# Nanobody substitutions against an Oxalobacter phage head-tail joining protein

The site on this Oxalobacter phage head-tail joining protein posed a mixed chemical problem: nonpolar side chains lay close to both acidic and basic ones, so a binder had to cover oily surface while accommodating charges of either sign. The starting binder was a 123-residue nanobody.

Target sequence: MAFTVEQFNAVEKALANGLLEVDYGGKRVRYRSMDELLRVRNLMRSELTASGLISGGNSNRGPAALAIFSRD

Starting nanobody: QVQLVESGGGLVQAGGSLRLSCTASGRTFRIFYMAWFRQAPGKERDRVSAIDTYDGETWYHDSVKGRFTISRDNAKNTVYLQMNSLKPEDTAVYYCAAASVFSGDSSGDYDYWGQGTQVTVSS

Computed backbone of the complex, before any changes:
Amino acid sequence: MAFTVEQFNAVEKALANGLLEVDYGGKRVRYRSMDELLRVRNLMRSELTASGLISGGNSNRGPAALAIFSRD
Amino acid sequence: QVQLVESGGGLVQAGGSLRLSCTASGRTFRIFYMAWFRQAPGKERDRVSAIDTYDGETWYHDSVKGRFTISRDNAKNTVYLQMNSLKPEDTAVYYCAAASVFSGDSSGDYDYWGQGTQVTVSS
Repeated sequence: MAFTVEQFNAVEKALANGLLEVDYGGKRVRYRSMDELLRVRNLMRSELTASGLISGGNSNRGPAALAIFSRD
Repeated sequence: QVQLVESGGGLVQAGGSLRLSCTASGRTFRIFYMAWFRQAPGKERDRVSAIDTYDGETWYHDSVKGRFTISRDNAKNTVYLQMNSLKPEDTAVYYCAAASVFSGDSSGDYDYWGQGTQVTVSS
């Protein structure tokens, strides 16, 4: 497991504020685009959900359940 | 779960060229960033070049700009480093590295590593 909940929360905070810079526990990383940041966020969410470290509970992902079971 | 294998190192005269390859296998969908590092005897591993495997954006250390080119072949899960106009100062073990979160400048930012390939440039 490469990701922590703290890393995911940092990405979510940046996205919520429309920012490209993420603070990973004191290391400040600037992404080149929102597409790049979303790509990283989506992988983190998929793997943390699969490992049970966060709730996967967004029902809009349910009809696209393929994302849930493609997590390998 | 991700394995990286380098190849293409060797001995070459100054001014010559080599092409390194790094092939990834396993759960490669996790890899968004790949990089080449090098380590000369008694020195730290330093990042030489990097590539975003999704959009192809590249980075080069100033000491190699204009001489080295990183590229990718996503169908083969392979990244290349074309090294031209080689200098004795380029002599090092070259390592392929990969990460999922960001393209860091420090070796500690990378999750997966190859075993390295020796490049020796004679004067």

Residues are numbered sequentially along each chain, not by an antibody convention. All structures and binding changes came from computational prediction, not measurement. Each candidate was made from, and compared with, the best design so far, called the working design. Substitutions always refer to the binder.

## 1. D55P

Binder D55, in CDR2, formed a salt bridge with target R32. In the D55P variant, predicted recognition was far poorer than in the starting design. No reliable pose emerged. Proline removes the charge and constrains the backbone, and either effect could have contributed.

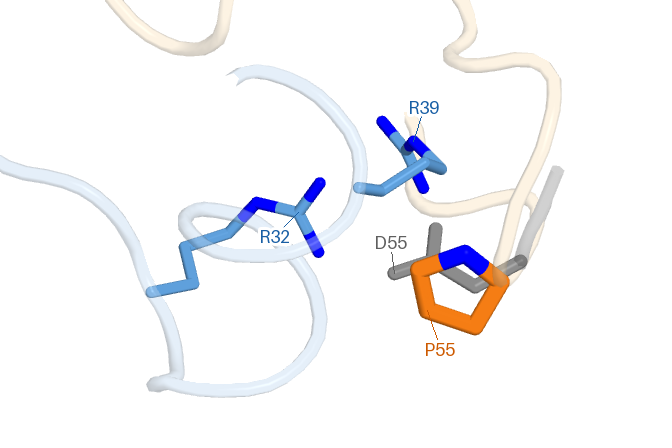
D55P overlaid on the earlier pose near target R32 and R39, with the old side chain gray, the new one orange and target residues blue. The close-ups each come from a single predicted structure, whose polar contacts are dashed; a bond that most other predictions lack is treated as absent in the text.

## 2. R30Q, F32T and Y33D

In CDR1, R30 paired with target E47, F32 packed against target R39, V40 and L43, and Y33 hydrogen-bonded to target E36 and R39. Carrying R30Q, F32T and Y33D, the binder was greatly impaired in predicted binding and could not be placed confidently. An aspartate near target E36 may have been repelled, but no substitution was tested alone.

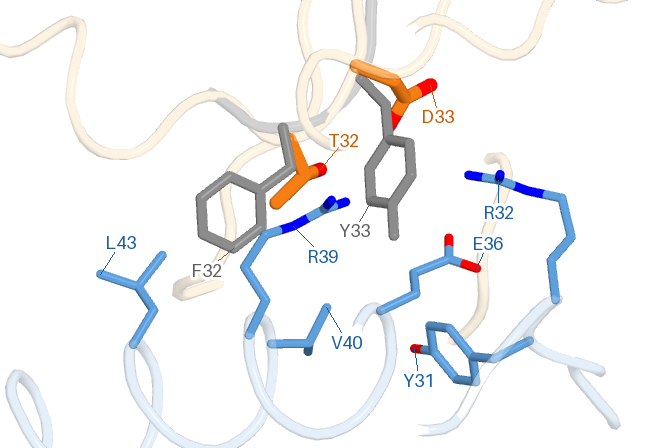
F32T and Y33D overlaid on the earlier pose near target E36, R39, V40 and L43.

## 3. R27G, R30Y and S100V

Binder R27 had no steady contact, R30 paired with target E47, and S100 in CDR3 lay against target F3. Together, R27G, R30Y and S100V were a large predicted setback. The binding mode was uncertain, leaving the cause unresolved.

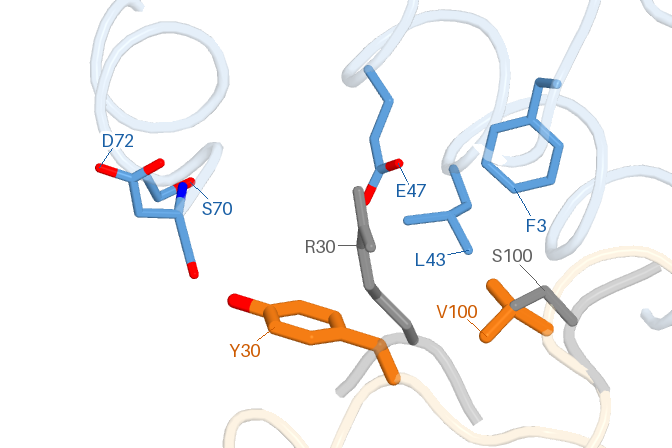
R30Y and S100V overlaid on the earlier pose near target F3, L43 and E47.

## 4. R27D, F32Y and D52E

Binder R27 made no lasting contact, F32 covered target R39, V40 and L43, and D52 in CDR2 formed salt bridges with target R32 and R39. With R27D, F32Y and D52E, modelled recognition was much poorer than in the working design. No dependable pose was found, although two of the substitutions were conservative; their effects could not be separated from the charge reversal at 27.

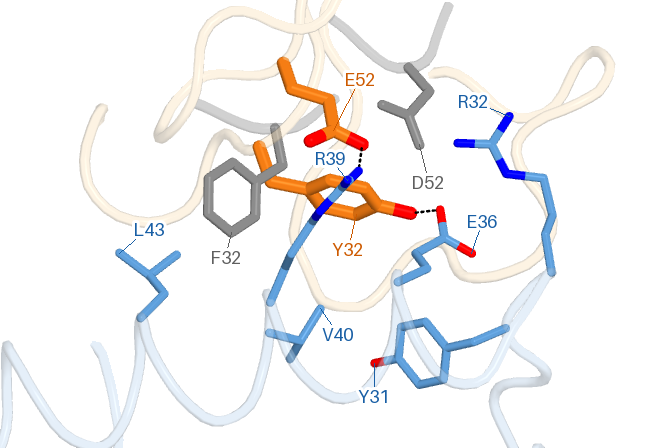
F32Y and D52E near target R32, E36, R39, V40 and L43.

## 5. F29S, D55N and V101P

Binder F29 packed against target L43, and D55 paired with target R32. V101 contacted target F3, Y24 and M44 and made a backbone hydrogen bond to target Y31. Carrying F29S, D55N and V101P, the binder was severely impaired in predicted binding, with no credible pose. Lost packing, lost charge and proline's missing backbone NH were all possible causes.

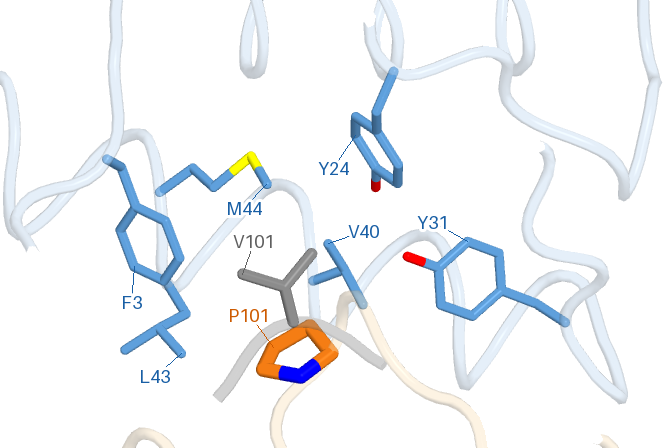
V101P near target F3, Y24, Y31 and M44.

## 6. Y33S, D52E and F102V

Binder Y33 and D52 engaged the charged target residues R32, E36 and R39, while F102 in CDR3 rested on target Y24, K27, V29 and Y31. The combination of Y33S, D52E and F102V was a major computed setback. Its pose remained undetermined. Shrinking both aromatic residues plausibly cost packing, though D52E may also have mattered.

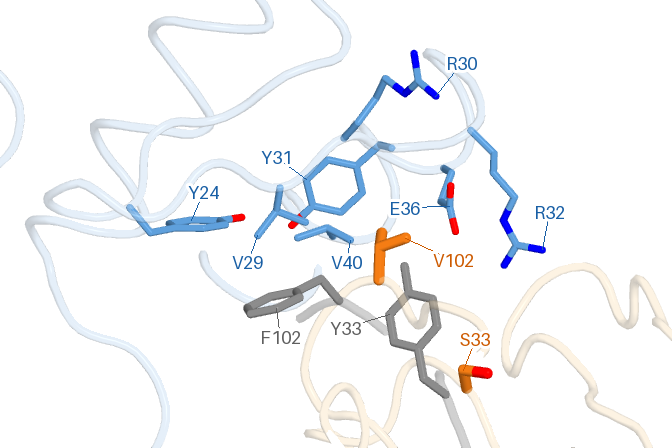
F102V and Y33S near target Y24, V29, Y31 and E36.

## 7. F29R

Binder F29, in CDR1, lay against L43 on a target helix. In the F29R variant, predicted recognition was poorer than in the working design. The arginine found no stable partner, and binder Y33 stopped packing against target E36. A flexible, charged side chain was probably a poor replacement for a ring beside leucine.

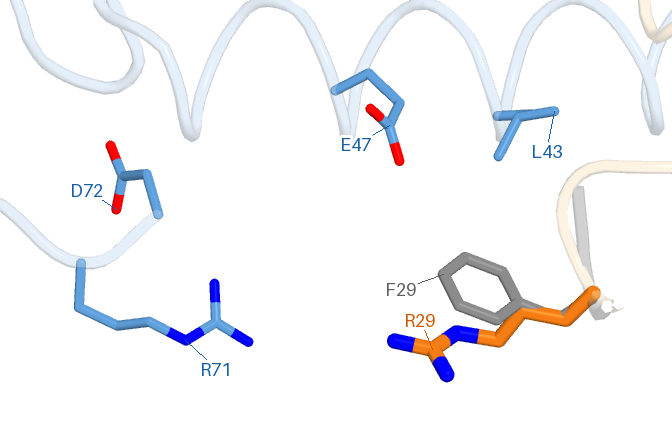
F29R near target L43 and E47.

## 8. F32N

Binder F32 packed against the helical target residues R39, V40 and L43. Carrying F32N, the binder was improved in predicted binding, and this candidate became the working design.

The asparagine only grazed those residues, and binder Y33 lost its hydrogen bond to target R39. However, packing appeared between binder F29 and target E47, binder W59 and target R32, and binder D111 and target A2. Removing the bulky ring may have let the surrounding surfaces settle closer.

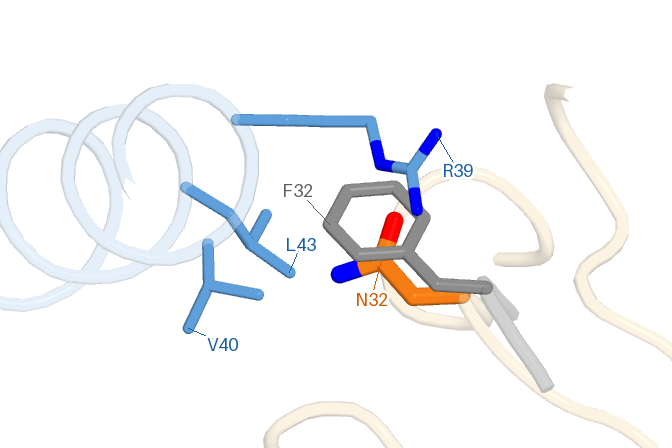
F32N near target R39, V40 and L43.

## 9. D55Q

Binder D55 still paired with target R32. D55Q was a predicted setback. The neutral glutamine only brushed target R32 and S33, and binder F29, W59 and F102 lost packing against target E47, R32 and Y31, respectively. The salt bridge may therefore have steadied the wider interface.

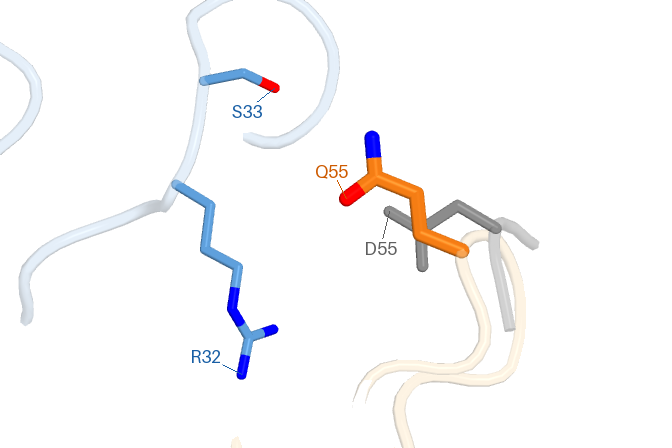
D55Q near target R32 and S33.

## 10. D55G

This substitution removed the side chain that paired with target R32. In the D55G variant, computed recognition fell far below that of the working design, and no trustworthy pose was obtained. Flexible glycine thus fared like rigid proline, pointing to the missing carboxylate as a shared cause.

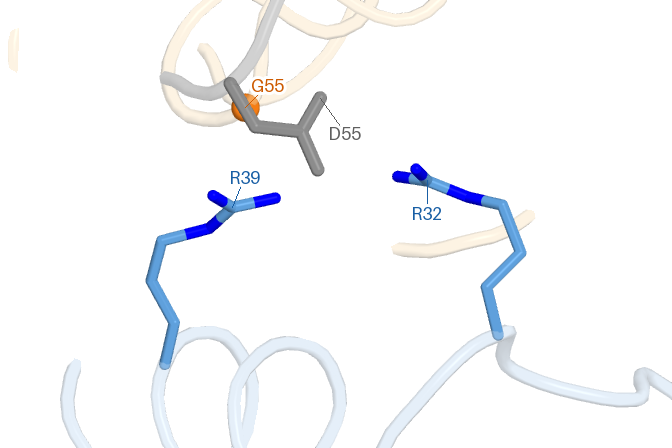
D55G overlaid on the earlier pose near target R32 and R39.

## 11. D52Y

Binder D52 bridged target R32 and R39 while lying near the like charge of target E36. Carrying D52Y, the binder was heavily impaired in predicted binding. The tyrosine packed against target R32 and E36, and the pose shifted. Binder E57 gained a salt bridge to target R32, but W59 and D111 lost their packing. The aspartate's attraction to the arginines apparently outweighed any repulsion from target E36.

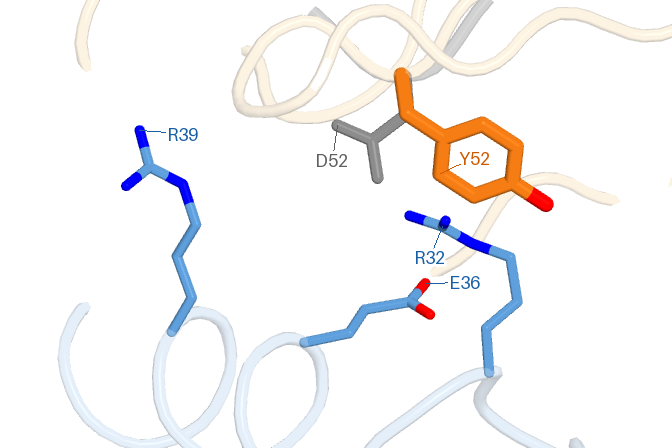
D52Y near target R32, E36 and R39.

## 12. D55N

Asparagine kept the approximate shape of the aspartate paired with target R32, without its charge. D55N was a large modelled setback. N55 had no steady contact, and binder D52 also lost its salt bridge to target R32. Binder E57 paired with that arginine instead but approached the acidic target E36, while binder D111 moved from target A2 to M1. Shape alone seemed insufficient at position 55.

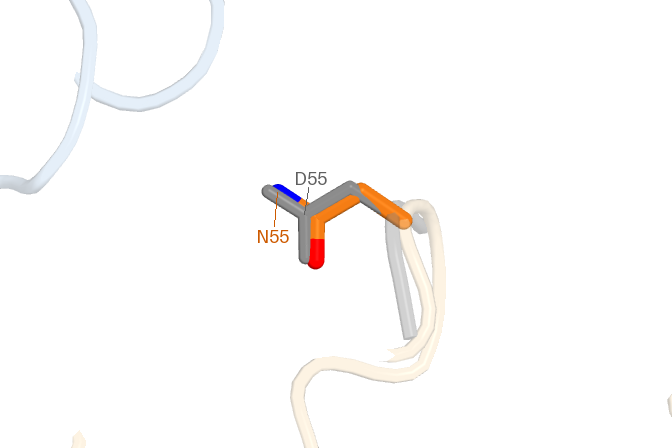
D55N with the old binder overlaid on the new pose, where no target residue is close enough to be drawn.

## 13. F29H, Y54Q and S107P

Binder F29 packed against target L43 and E47, Y54 in CDR2 leaned on target R39, and S107 in CDR3 had no steady contact. With F29H, Y54Q and S107P, predicted recognition was improved over the working design, and all three were carried forward.

H29 hydrogen-bonded to target E47, Q54 kept the packing against target R39, and P107 made no stable contact. Histidine offers a ring that can donate a hydrogen bond to glutamate, but the gain could not be assigned to any one substitution.

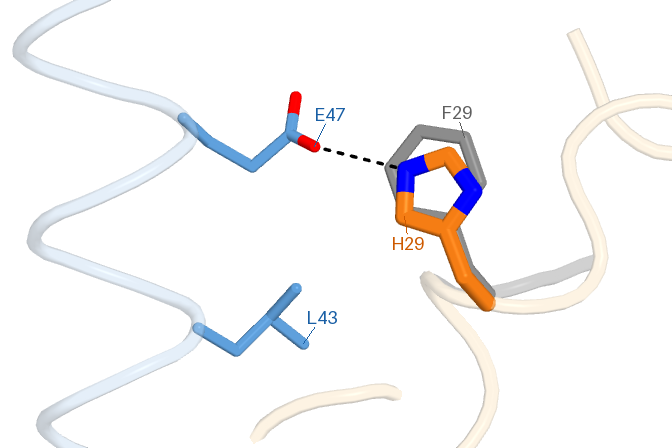
F29H near target L43 and E47.

## 14. S100R

The small binder residue S100 sat against target F3. Carrying S100R, the binder was greatly impaired in expected binding. The arginine packed against target M1, F3 and L43, hydrogen-bonded to the M1 backbone and formed a salt bridge with target E47. Meanwhile, binder H29 lost its bond to target E47, and F102 lost its packing against target Y31. The long side chain probably disrupted better interactions than it created.

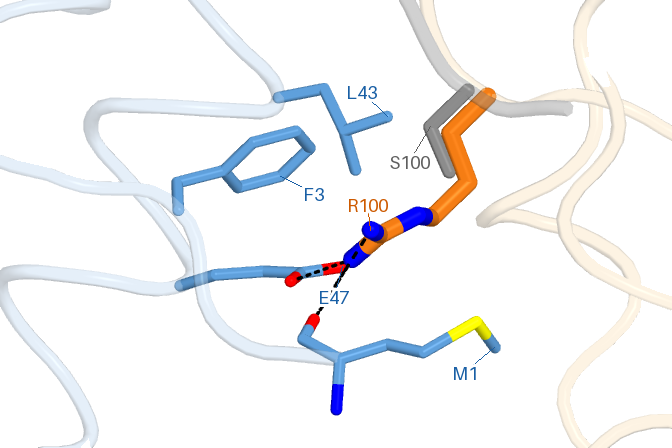
S100R near target M1, F3, L43 and E47.

## 15. D52I

Binder D52 paired with target R32 and R39. D52I was a severe predicted setback, and no convincing pose emerged. Like tyrosine, isoleucine could not balance the arginines' charge, which likely explained both results.

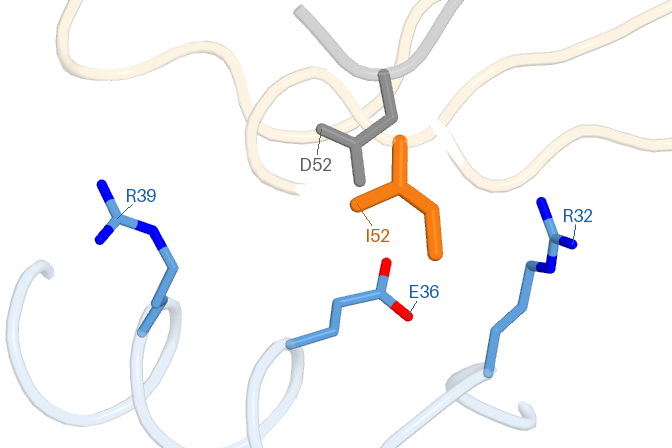
D52I near target R32, E36 and R39.

## 16. D55H

Histidine replaced the aspartate that formed a salt bridge with target R32. In the D55H variant, modelled recognition was far poorer than in the working design. H55 packed against target D35 and hydrogen-bonded to target R39, while binder W59 lost contact with target R32. These new interactions apparently could not replace the ion pair.

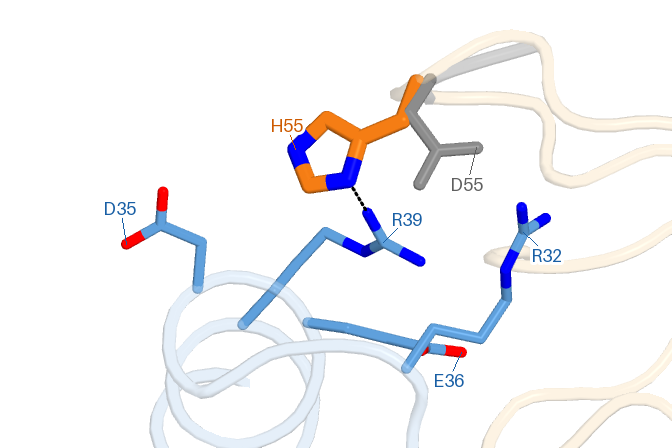
D55H near target R32, D35, E36 and R39.

## 17. R30M

Binder R30 packed against target E47 and formed a salt bridge with it. Carrying R30M, the binder was improved in predicted binding and became the working design. Methionine stayed against target E47 and also reached target F3, while binder R27 took over the salt bridge. The design may thus have gained nonpolar contact without giving up charge pairing.

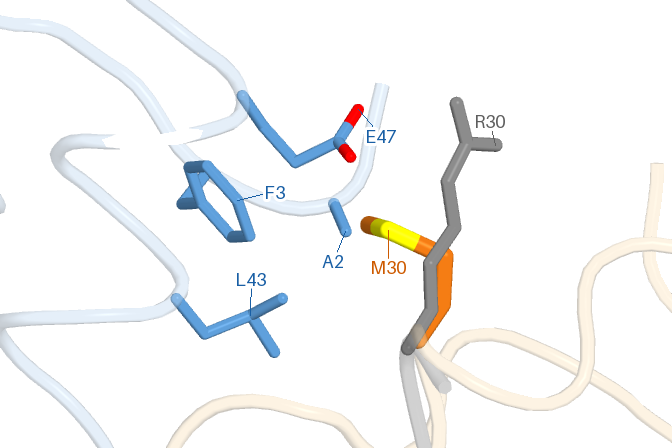
R30M near target F3, L43 and E47.

## 18. V101I

Binder V101 packed against target F3, Y24 and M44, with a backbone hydrogen bond to target Y31. V101I was predicted to be roughly neutral and was not retained. Isoleucine preserved these interactions, and binder N32 and D52 gained packing against target R39 and R32, respectively. The site seemed to tolerate the extra carbon without rewarding it.

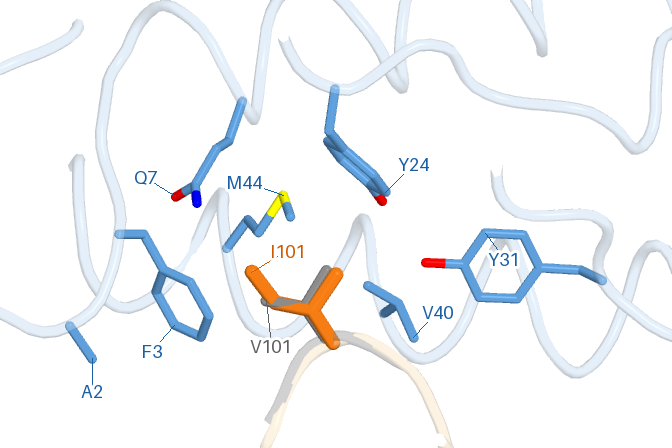
V101I near target F3, Y24, Y31 and M44.

## 19. M30L

Binder M30 touched target F3 and E47. In the M30L variant, predicted recognition was about equal to that of the working design, so methionine was kept. Leucine retained contact with target E47 but not F3, and binder Y33 lost packing against target E36. The unchanged outcome suggested that reaching target F3 from this position was not essential.

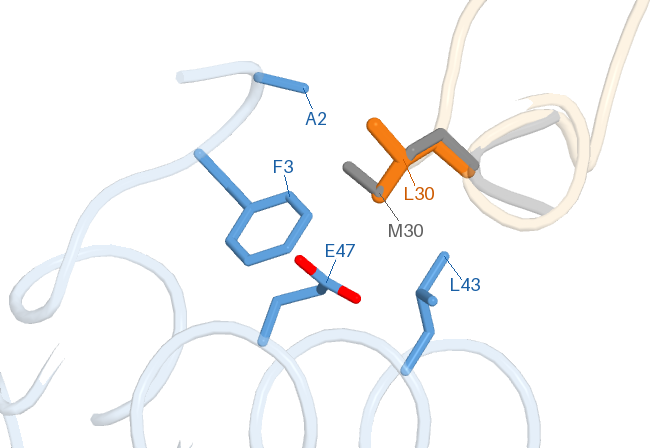
M30L near target F3, L43 and E47.

## The best design

Candidate 17 was the best overall, carrying F29H, R30M, F32N, Y54Q and S107P. Its predicted binding was far better than that of the starting nanobody, and its interface was modelled with confidence.

Final sequence: QVQLVESGGGLVQAGGSLRLSCTASGRTHMINYMAWFRQAPGKERDRVSAIDTQDGETWYHDSVKGRFTISRDNAKNTVYLQMNSLKPEDTAVYYCAAASVFSGDSPGDYDYWGQGTQVTVSS

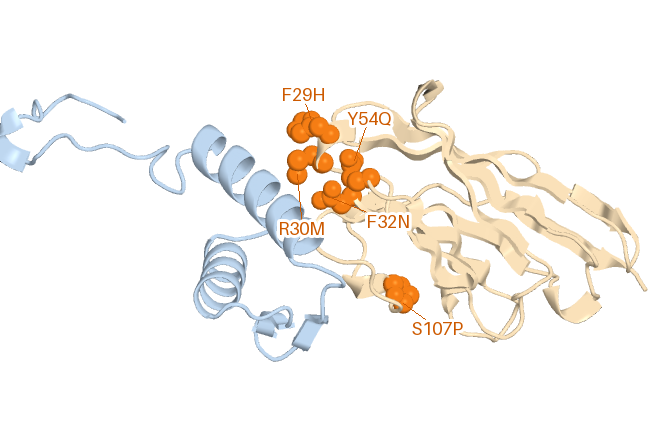
The final complex, with the target pale blue, the binder pale orange and side chains that differ from the start as orange spheres.

## What the target favors

The predictions most clearly favored aspartates at binder positions 52 and 55, facing target R32 and, for D52, also R39. Every replacement tried alone at either position weakened predicted binding, and glutamate at 52 appeared only in unsuccessful combinations.

In CDR1, they favored small, polar asparagine over phenylalanine at 32, where it hydrogen-bonded to target R39 in the final model, and methionine or leucine at 30. Binder R27 and H29 supplied polar partners for target E47, and Y33 for target E36, although their separate contributions were not established.

In CDR3, the favored designs kept a small serine at 100, valine or isoleucine at 101 against target F3, Y24 and M44, and phenylalanine at 102 against target Y24, K27, V29 and Y31. Binder D109 paired with target K27 but was never varied.

The predictions argued against neutralizing either CDR2 aspartate, placing arginine at 29 or 100, or accepting new local contacts at the expense of established ones nearby.